Engineer: The target is an excinuclease ABC C subunit domain protein from Thermotogaceae, with this sequence: MKRIKAREIQKKWSPFKEEKIKDVPDVFGVYELADENREIVYIGHGKLKERLSEHFRKKTCPGARFFRYEKTSNKERAEEREKALLKRFEKENKRLPECNKRLG

The starting design is an 87-residue minibinder: QNPIVDSYFNRMGDIIDEFFEEGDDRTGRILYEMFDRRLSRMYRFADRVRREYGRGNRRRIDRELERFGRRLFIEFISVAIILMLLN

Structure prediction before any mutation:
Amino acid sequence: MKRIKAREIQKKWSPFKEEKIKDVPDVFGVYELADENREIVYIGHGKLKERLSEHFRKKTCPGARFFRYEKTSNKERAEEREKALLKRFEKENKRLPECNKRLG
Amino acid sequence: QNPIVDSYFNRMGDIIDEFFEEGDDRTGRILYEMFDRRLSRMYRFADRVRREYGRGNRRRIDRELERFGRRLFIEFISVAIILMLLN
């Protein structure tokens, strides 16, 4: 059983644009989407390029302007990181990110 | 699937988390950058093995596995040395 971890994603915010998403490896990890003020609007996990491309293409989170991500060694670790980051967000903000409420 | 590889990255992740939890963000970030690079190498290796398996290149797969194992060993030692120097 892996520990729940609360550290921030260490990579810097990248503009949420197709040309930036192309540079993302399609491996397991956790990611965050943020609005123009760098306020987090979505936290998710999965195959990073696949998930980010889907969000961009389908406009599942219209307020998203930036993204950042963290690779993990497997799906289970990515899922644990997602949960830890969601718990951290809830403790700090007393709510889920806006797009997590809609998308689940 | 590979308990040695999973154990290695899980252990690195736990060490990184400990430094951040204790407020040593500088050390945590240095170790995170090492972790991130090594993950990228692991994924590129996995892609190569998958391609060679699809082609039936058993001998090539054995060579790649030996090379990867040697690299993990060296990386394990380098992390230990870095941690001793940081004390």

What is the site like?

Analyst: It combines basic target residues, R3, R7, K11, K71 and R77, with a strand and loop surface around V27, F28, T72 and S73. The binder's first two helices lie against it. Every structure and binding outcome here is computed, not measured. Each mutant is built on the incumbent, the best design so far, and compared with it.

Engineer: Do G13P and F35Y favour or disfavour binding?

Analyst: They favour predicted binding and are kept. In helix 1, P13 grazes target R7 where glycine grazed R77. In helix 2, the ring at 35 trades a faint contact with target K71 for one with S73. The gain may be indirect: binder N10's backbone now hydrogen-bonds to target R77, and binder Y32 meets target E70.

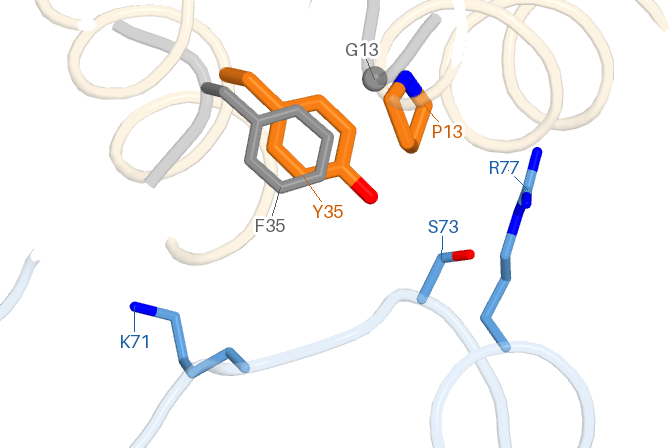
G13P and F35Y near target K71, S73 and R77, with old side chains gray, new ones orange and target residues blue. Here and below, any dashes link polar atoms that lie close in one sampled model; only those that persist from model to model count as bonds in the text.

Engineer: Characterise the effect of F20L with Y35T.

Analyst: Very unfavourable: predicted binding suffers badly, and the mutant cannot be placed reliably. Binder F20 rests against target R7 and Q10 in the incumbent, while Y35 only brushes the target. Losing the F20 ring is the likelier cause, though neither substitution is isolated.

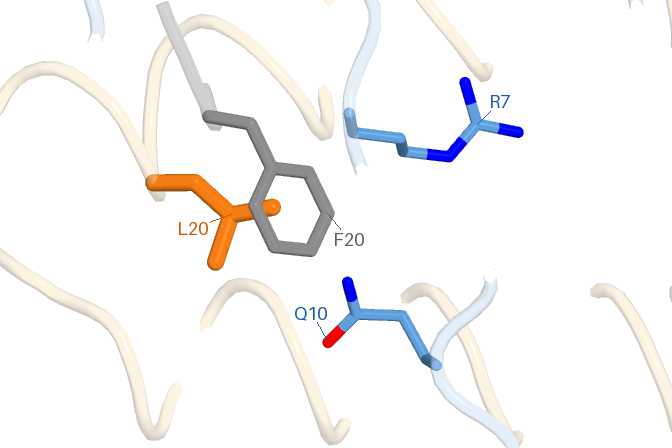
F20L beside target R7 and Q10.

Engineer: What's the likely effect of F9Q, P13V and L39R?

Analyst: Likely a loss in binding. Binder L39 lies across target K71, T72 and S73. Arginine hydrogen-bonds to that stretch's backbone but brings positive charge near target K71, and binder D36 loses its salt bridges to target K11 and K71. Repulsion may contribute, as may Q9's thinner contact with target S73. Binder V13 still grazes target R7.

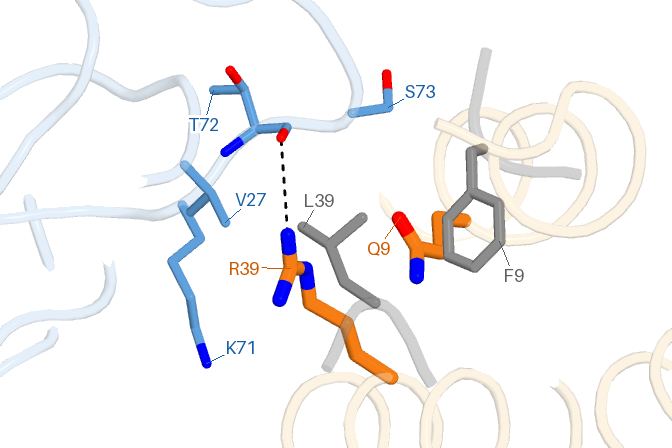
L39R and F9Q with target V27, K71, T72 and S73.

Engineer: How would F45H and G69A change engagement?

Analyst: They strengthen modelled engagement and carry forward. Neither position has a lasting target contact before or after, so contacts don't explain it. Alanine generally suits helices better than glycine and might steady helix 3.

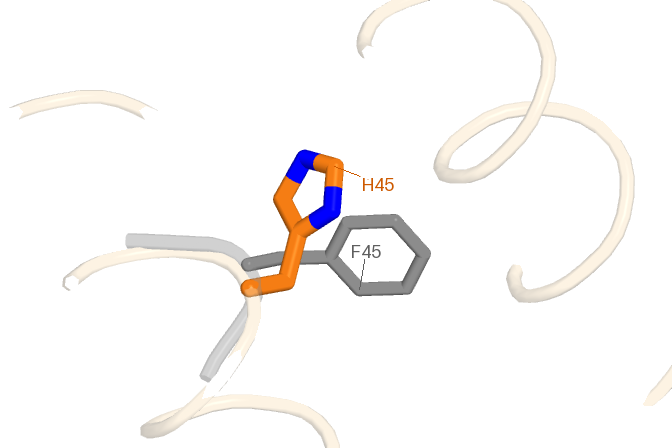
F45H, with no target residue close enough to draw.

Engineer: Would R11E with L39E bind any differently from the incumbent?

Analyst: Yes, far more weakly by prediction, with no dependable pose. Binder R11 has no steady target contact, which points suspicion at position 39. Glutamate might seem suited to target K71, but burying a charge in leucine's place could cost more than it returns.

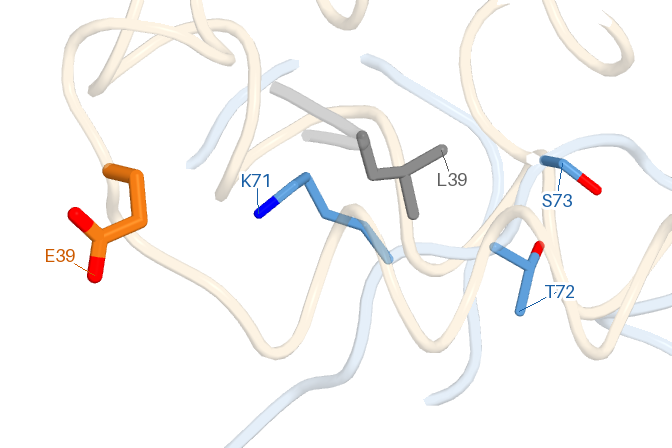
L39E laid onto the earlier pose, beside target K71, T72 and S73.

Engineer: Do R29F and L39F favour or disfavour binding?

Analyst: Neither, in the prediction, so the incumbent stays. Binder F29 leans on target Q10, which arginine only skimmed, and F39 extends leucine's contacts to target V27. Hydrogen bonds appear elsewhere, but binder Y43 loses its bond to the target's T72 backbone, perhaps offsetting the gains.

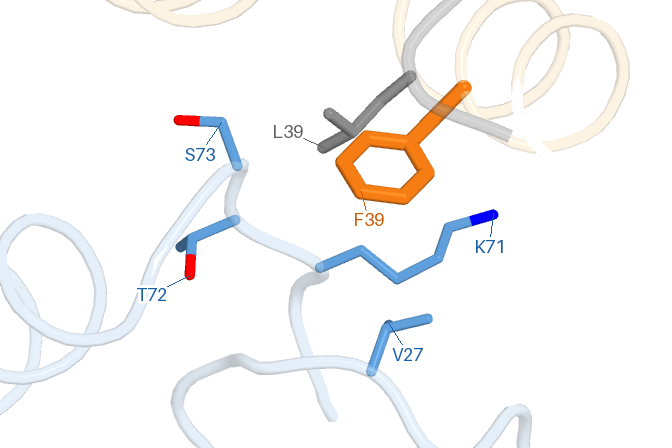
L39F against target V27, K71, T72 and S73.

Engineer: Characterise L39I with S40D.

Analyst: Neutral: computed binding is about the same, and neither is kept. Binder D40 replaces serine's hydrogen bond to target K71 with a salt bridge. Isoleucine gives up target S73, which binder M42 picks up. An exposed ion pair may offer little over the bond it replaces.

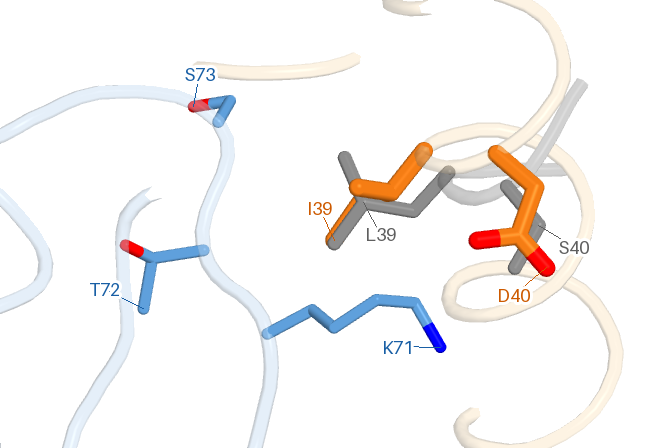
L39I and S40D beside target K71, T72 and S73.

Engineer: What's the likely effect of N10Q, L39V and N87Q?

Analyst: A predicted gain, making this the incumbent. The smaller V39 retains only target K71, while binder Y43 gains a hydrogen bond to the target's F28 backbone and binder M42 reaches target S73. Valine may let helix 2 settle differently, but it isn't isolated. Binder position 10 loses its backbone bond to target R77, and position 87 stays out of contact.

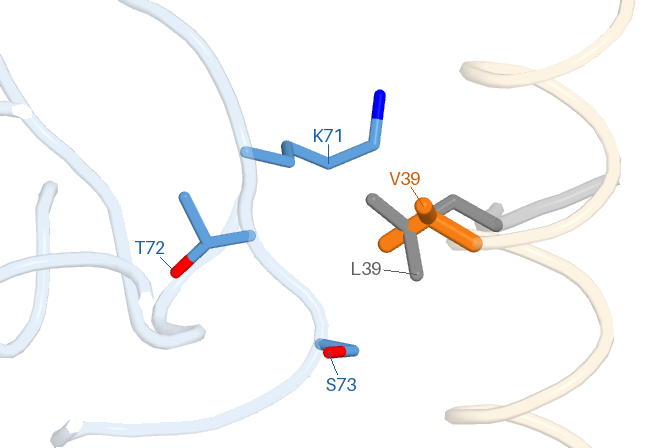
L39V beside target K71, T72 and S73.

Engineer: How would E52R change engagement?

Analyst: It is expected to strengthen engagement, and it is kept. Neither side chain at this helix 2 position touches the target steadily. Elsewhere, binder D6 gains a hydrogen bond to target N74 and a salt bridge to R77, and binder V39 reaches target T72. How the charge reversal produces that is unclear.

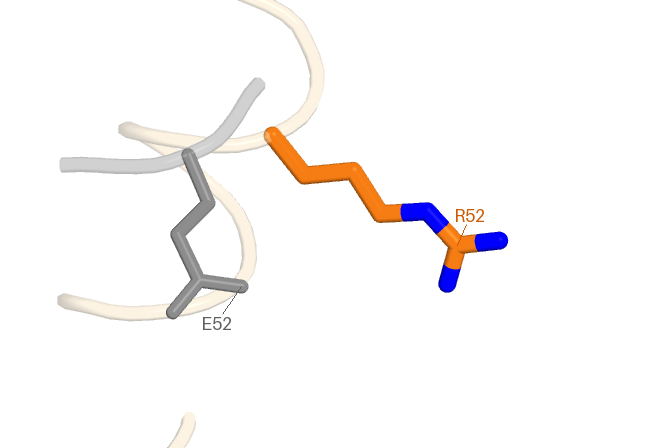
E52R, with no target residue near enough to show.

Engineer: Would P13Q with Y32S bind any differently?

Analyst: Yes, more weakly in the model. Binder Q13 makes fuller contact with target R7 than proline does, but where binder Y32 spans target Q10 and E70, serine reaches only the former. Losing the ring's breadth is a plausible cause, though losing proline may also matter.

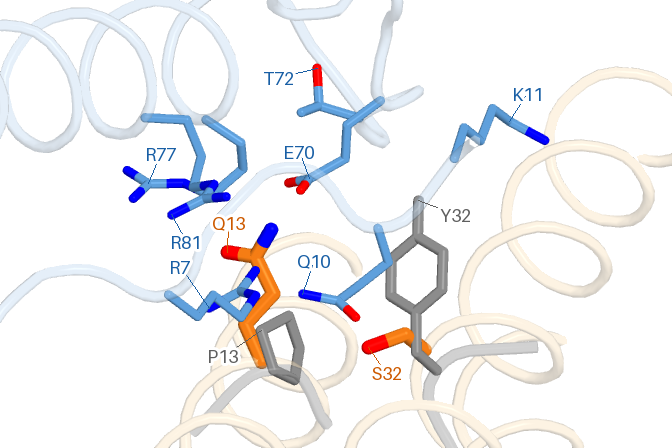
Y32S and P13Q among target residues including R7, Q10 and E70.

Engineer: Do Y32K, V39N and Y43I favour or disfavour binding?

Analyst: They strongly disfavour predicted binding, leaving no trustworthy pose. The incumbent's Y43 lies against target V27 and hydrogen-bonds to the backbone of target F28, T72 and S73, which an isoleucine side chain cannot do. The ring at 32 and the nonpolar contact at 39 go too, so blame can't be divided.

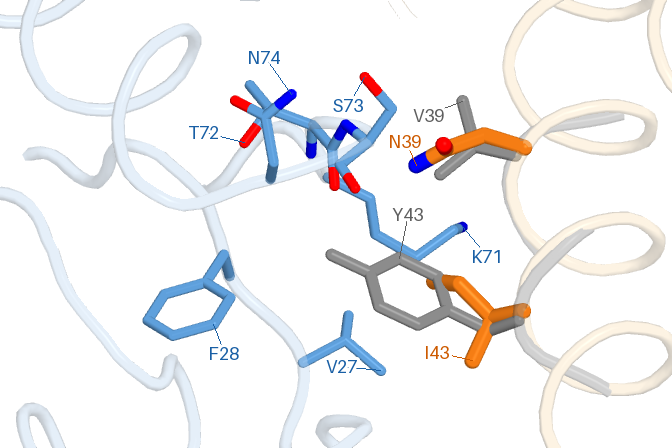
Y43I and V39N laid onto the earlier pose, near target V27, F28 and K71 through N74.

Engineer: Characterise D6N with Y43L.

Analyst: Very unfavourable: modelled binding falls sharply. Leucine still touches target V27 but loses tyrosine's hydrogen bonds to the target backbone. Binder N6 keeps the bond to target N74 but loses the salt bridge to R77. Either polar loss could matter on this evidence.

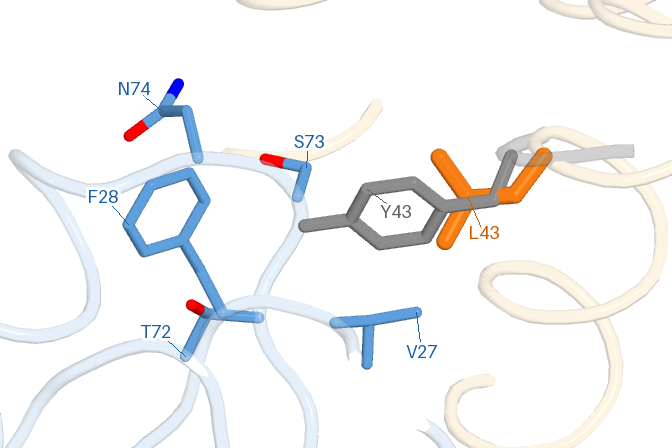
Y43L with target V27, F28, T72, S73 and N74.

Engineer: What's the likely effect of Q10V in the binder?

Analyst: Likely no real change, so glutamine stays. It skims target R77 and E80, whereas valine rests against target R77. That extra packing apparently adds little.

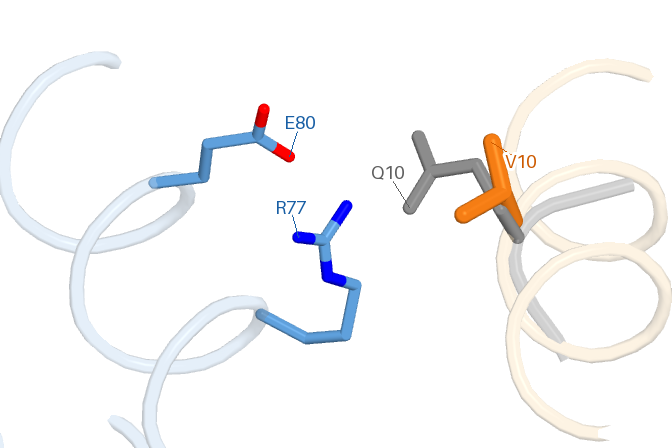
Binder Q10V beside target R77 and E80.

Engineer: How would D36L change engagement?

Analyst: It greatly weakens predicted engagement. Aspartate bridges target K11 and K71, while leucine merely lies against target E70. The pose shifts, with helix 1 meeting target I4, binder D17 losing its salt bridge to target R7, and binder F20 leaving target Q10. This lone substitution suggests that the carboxylate holds the binder in register.

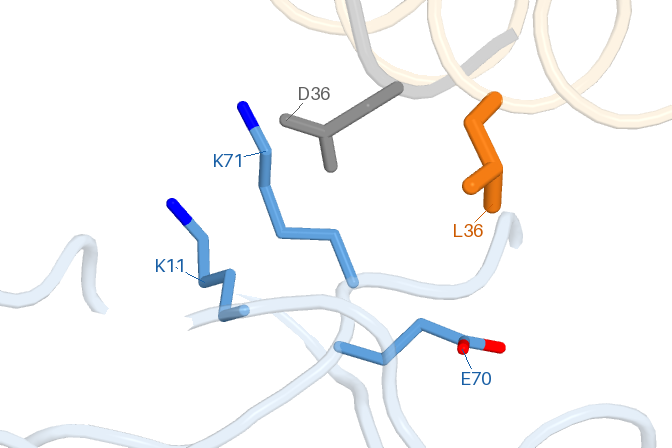
D36L with target K11, E70 and K71.

Engineer: Would F9Y with I16V bind any differently?

Analyst: Yes, more strongly by prediction, and both join the incumbent. The ring at 9 still sits on target S73, and position 16 still grazes target R7. Binder M42 regains target S73, while binder Y43 loses its bond to that residue's backbone. These small exchanges don't clearly explain the gain.

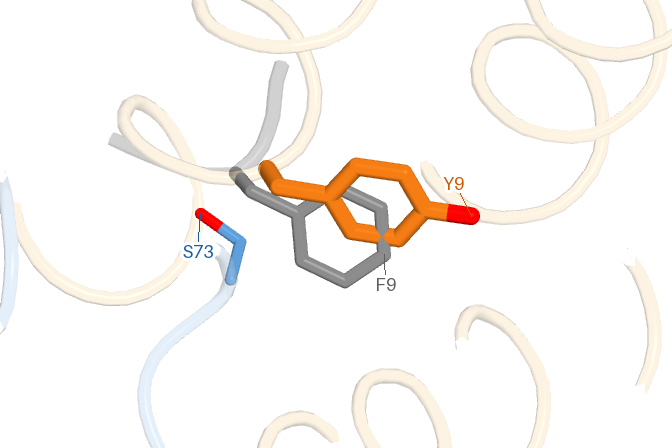
F9Y against target S73.

Engineer: Does P13R favour or disfavour binding?

Analyst: It heavily disfavours computed binding. Proline only brushes target R7, whereas arginine forms a salt bridge with target E70 but also approaches the positive R81. Binder E21 loses contact with target R3 too. Repulsion or sheer length may outweigh the new ion pair.

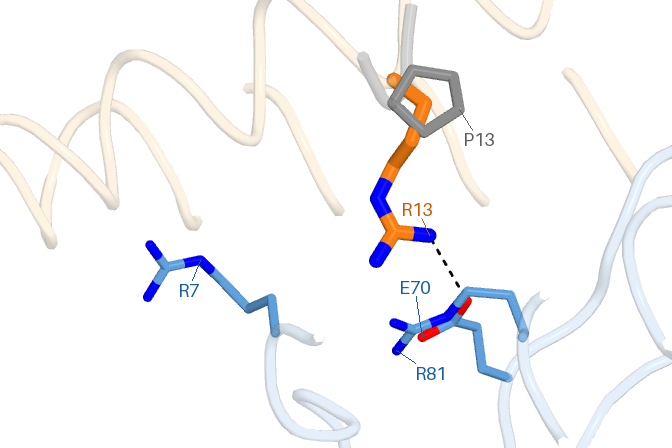
P13R among target R7, E70 and R81.

Engineer: Characterise D6N with P13V.

Analyst: Neutral: expected binding is essentially unaltered, and the incumbent stands. Binder N6 touches target N74 without aspartate's hydrogen bond or its salt bridge to target R77, and valine grazes target R7 as proline does. Tolerance of D6N here suggests that Y43L drove the earlier loss when they were paired.

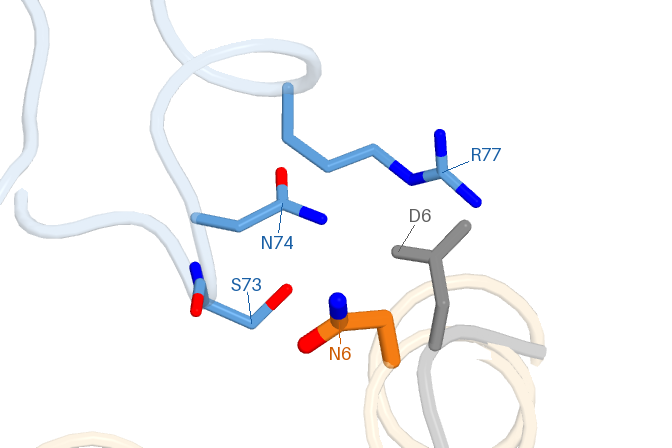
D6N near target S73, N74 and R77.

Engineer: What's the likely effect of F20I with Y32W?

Analyst: A large predicted loss, with no reliable placement. The incumbent's F20 and Y32 both contact target Q10, and reach target R7 and E70 respectively. Branched isoleucine and bulkier tryptophan may fit that surface poorly, though their effects can't be separated.

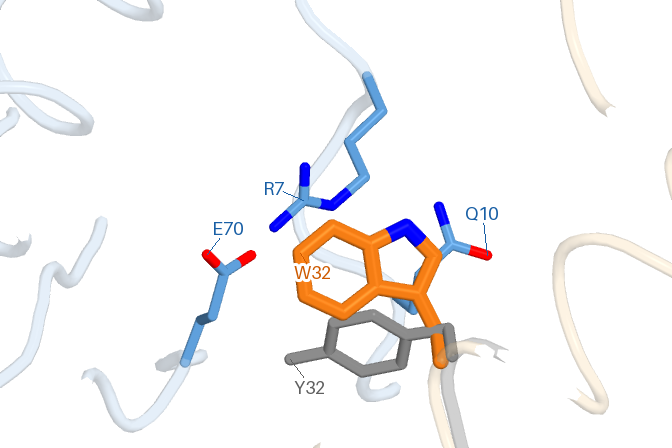
Y32W laid onto the earlier pose, near target R7, Q10 and E70.

Engineer: How would E18Q and E21K change engagement?

Analyst: They leave modelled engagement about unchanged and aren't kept. Binder position 18 loses its salt bridge to target R3, and position 21 trades packing there for glancing contact with target M1 and K2. These contacts near the target's terminus seem dispensable.

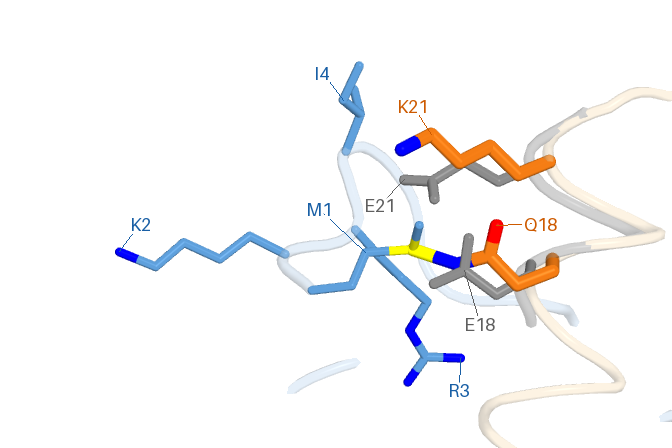
E21K and E18Q beside target M1, K2, R3 and I4.

Engineer: Which design comes out best overall?

Analyst: The one carrying F9Y, N10Q, G13P, I16V, F35Y, L39V, F45H, E52R, G69A and N87Q. Its interface is confidently modelled, and it is predicted to bind far better than the start. Its sequence is: QNPIVDSYYQRMPDIVDEFFEEGDDRTGRILYEMYDRRVSRMYRHADRVRRRYGRGNRRRIDRELERFARRLFIEFISVAIILMLLQ

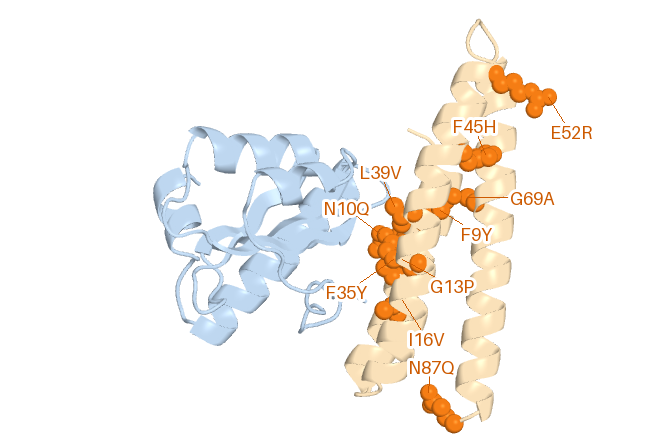
The final complex, with the target pale blue, the binder pale orange and side chains that differ from the start as orange spheres.

Engineer: What does this target want from a binder?

Analyst: The predictions most clearly favour an acidic side chain at binder position 36, pairing with target K11 and K71. They also favour tyrosine at 43, touching target V27 and hydrogen-bonding to the nearby backbone, and phenylalanine at 20 with tyrosine at 32 around target Q10, although that evidence comes from combined substitutions. Position 39 suits a nonpolar residue: valine is retained, and leucine, isoleucine and phenylalanine appear tolerated. Y9 and several binder substitutions away from the interface accompany gains that contacts leave unexplained.

The predictions argue against removing the charge at 36, replacing the rings at 20, 32 and 43, putting arginine at 13, or putting charged or polar residues at 39. Added packing or a new salt bridge is no assurance of better predicted binding, especially when it brings positive charge near the target's own.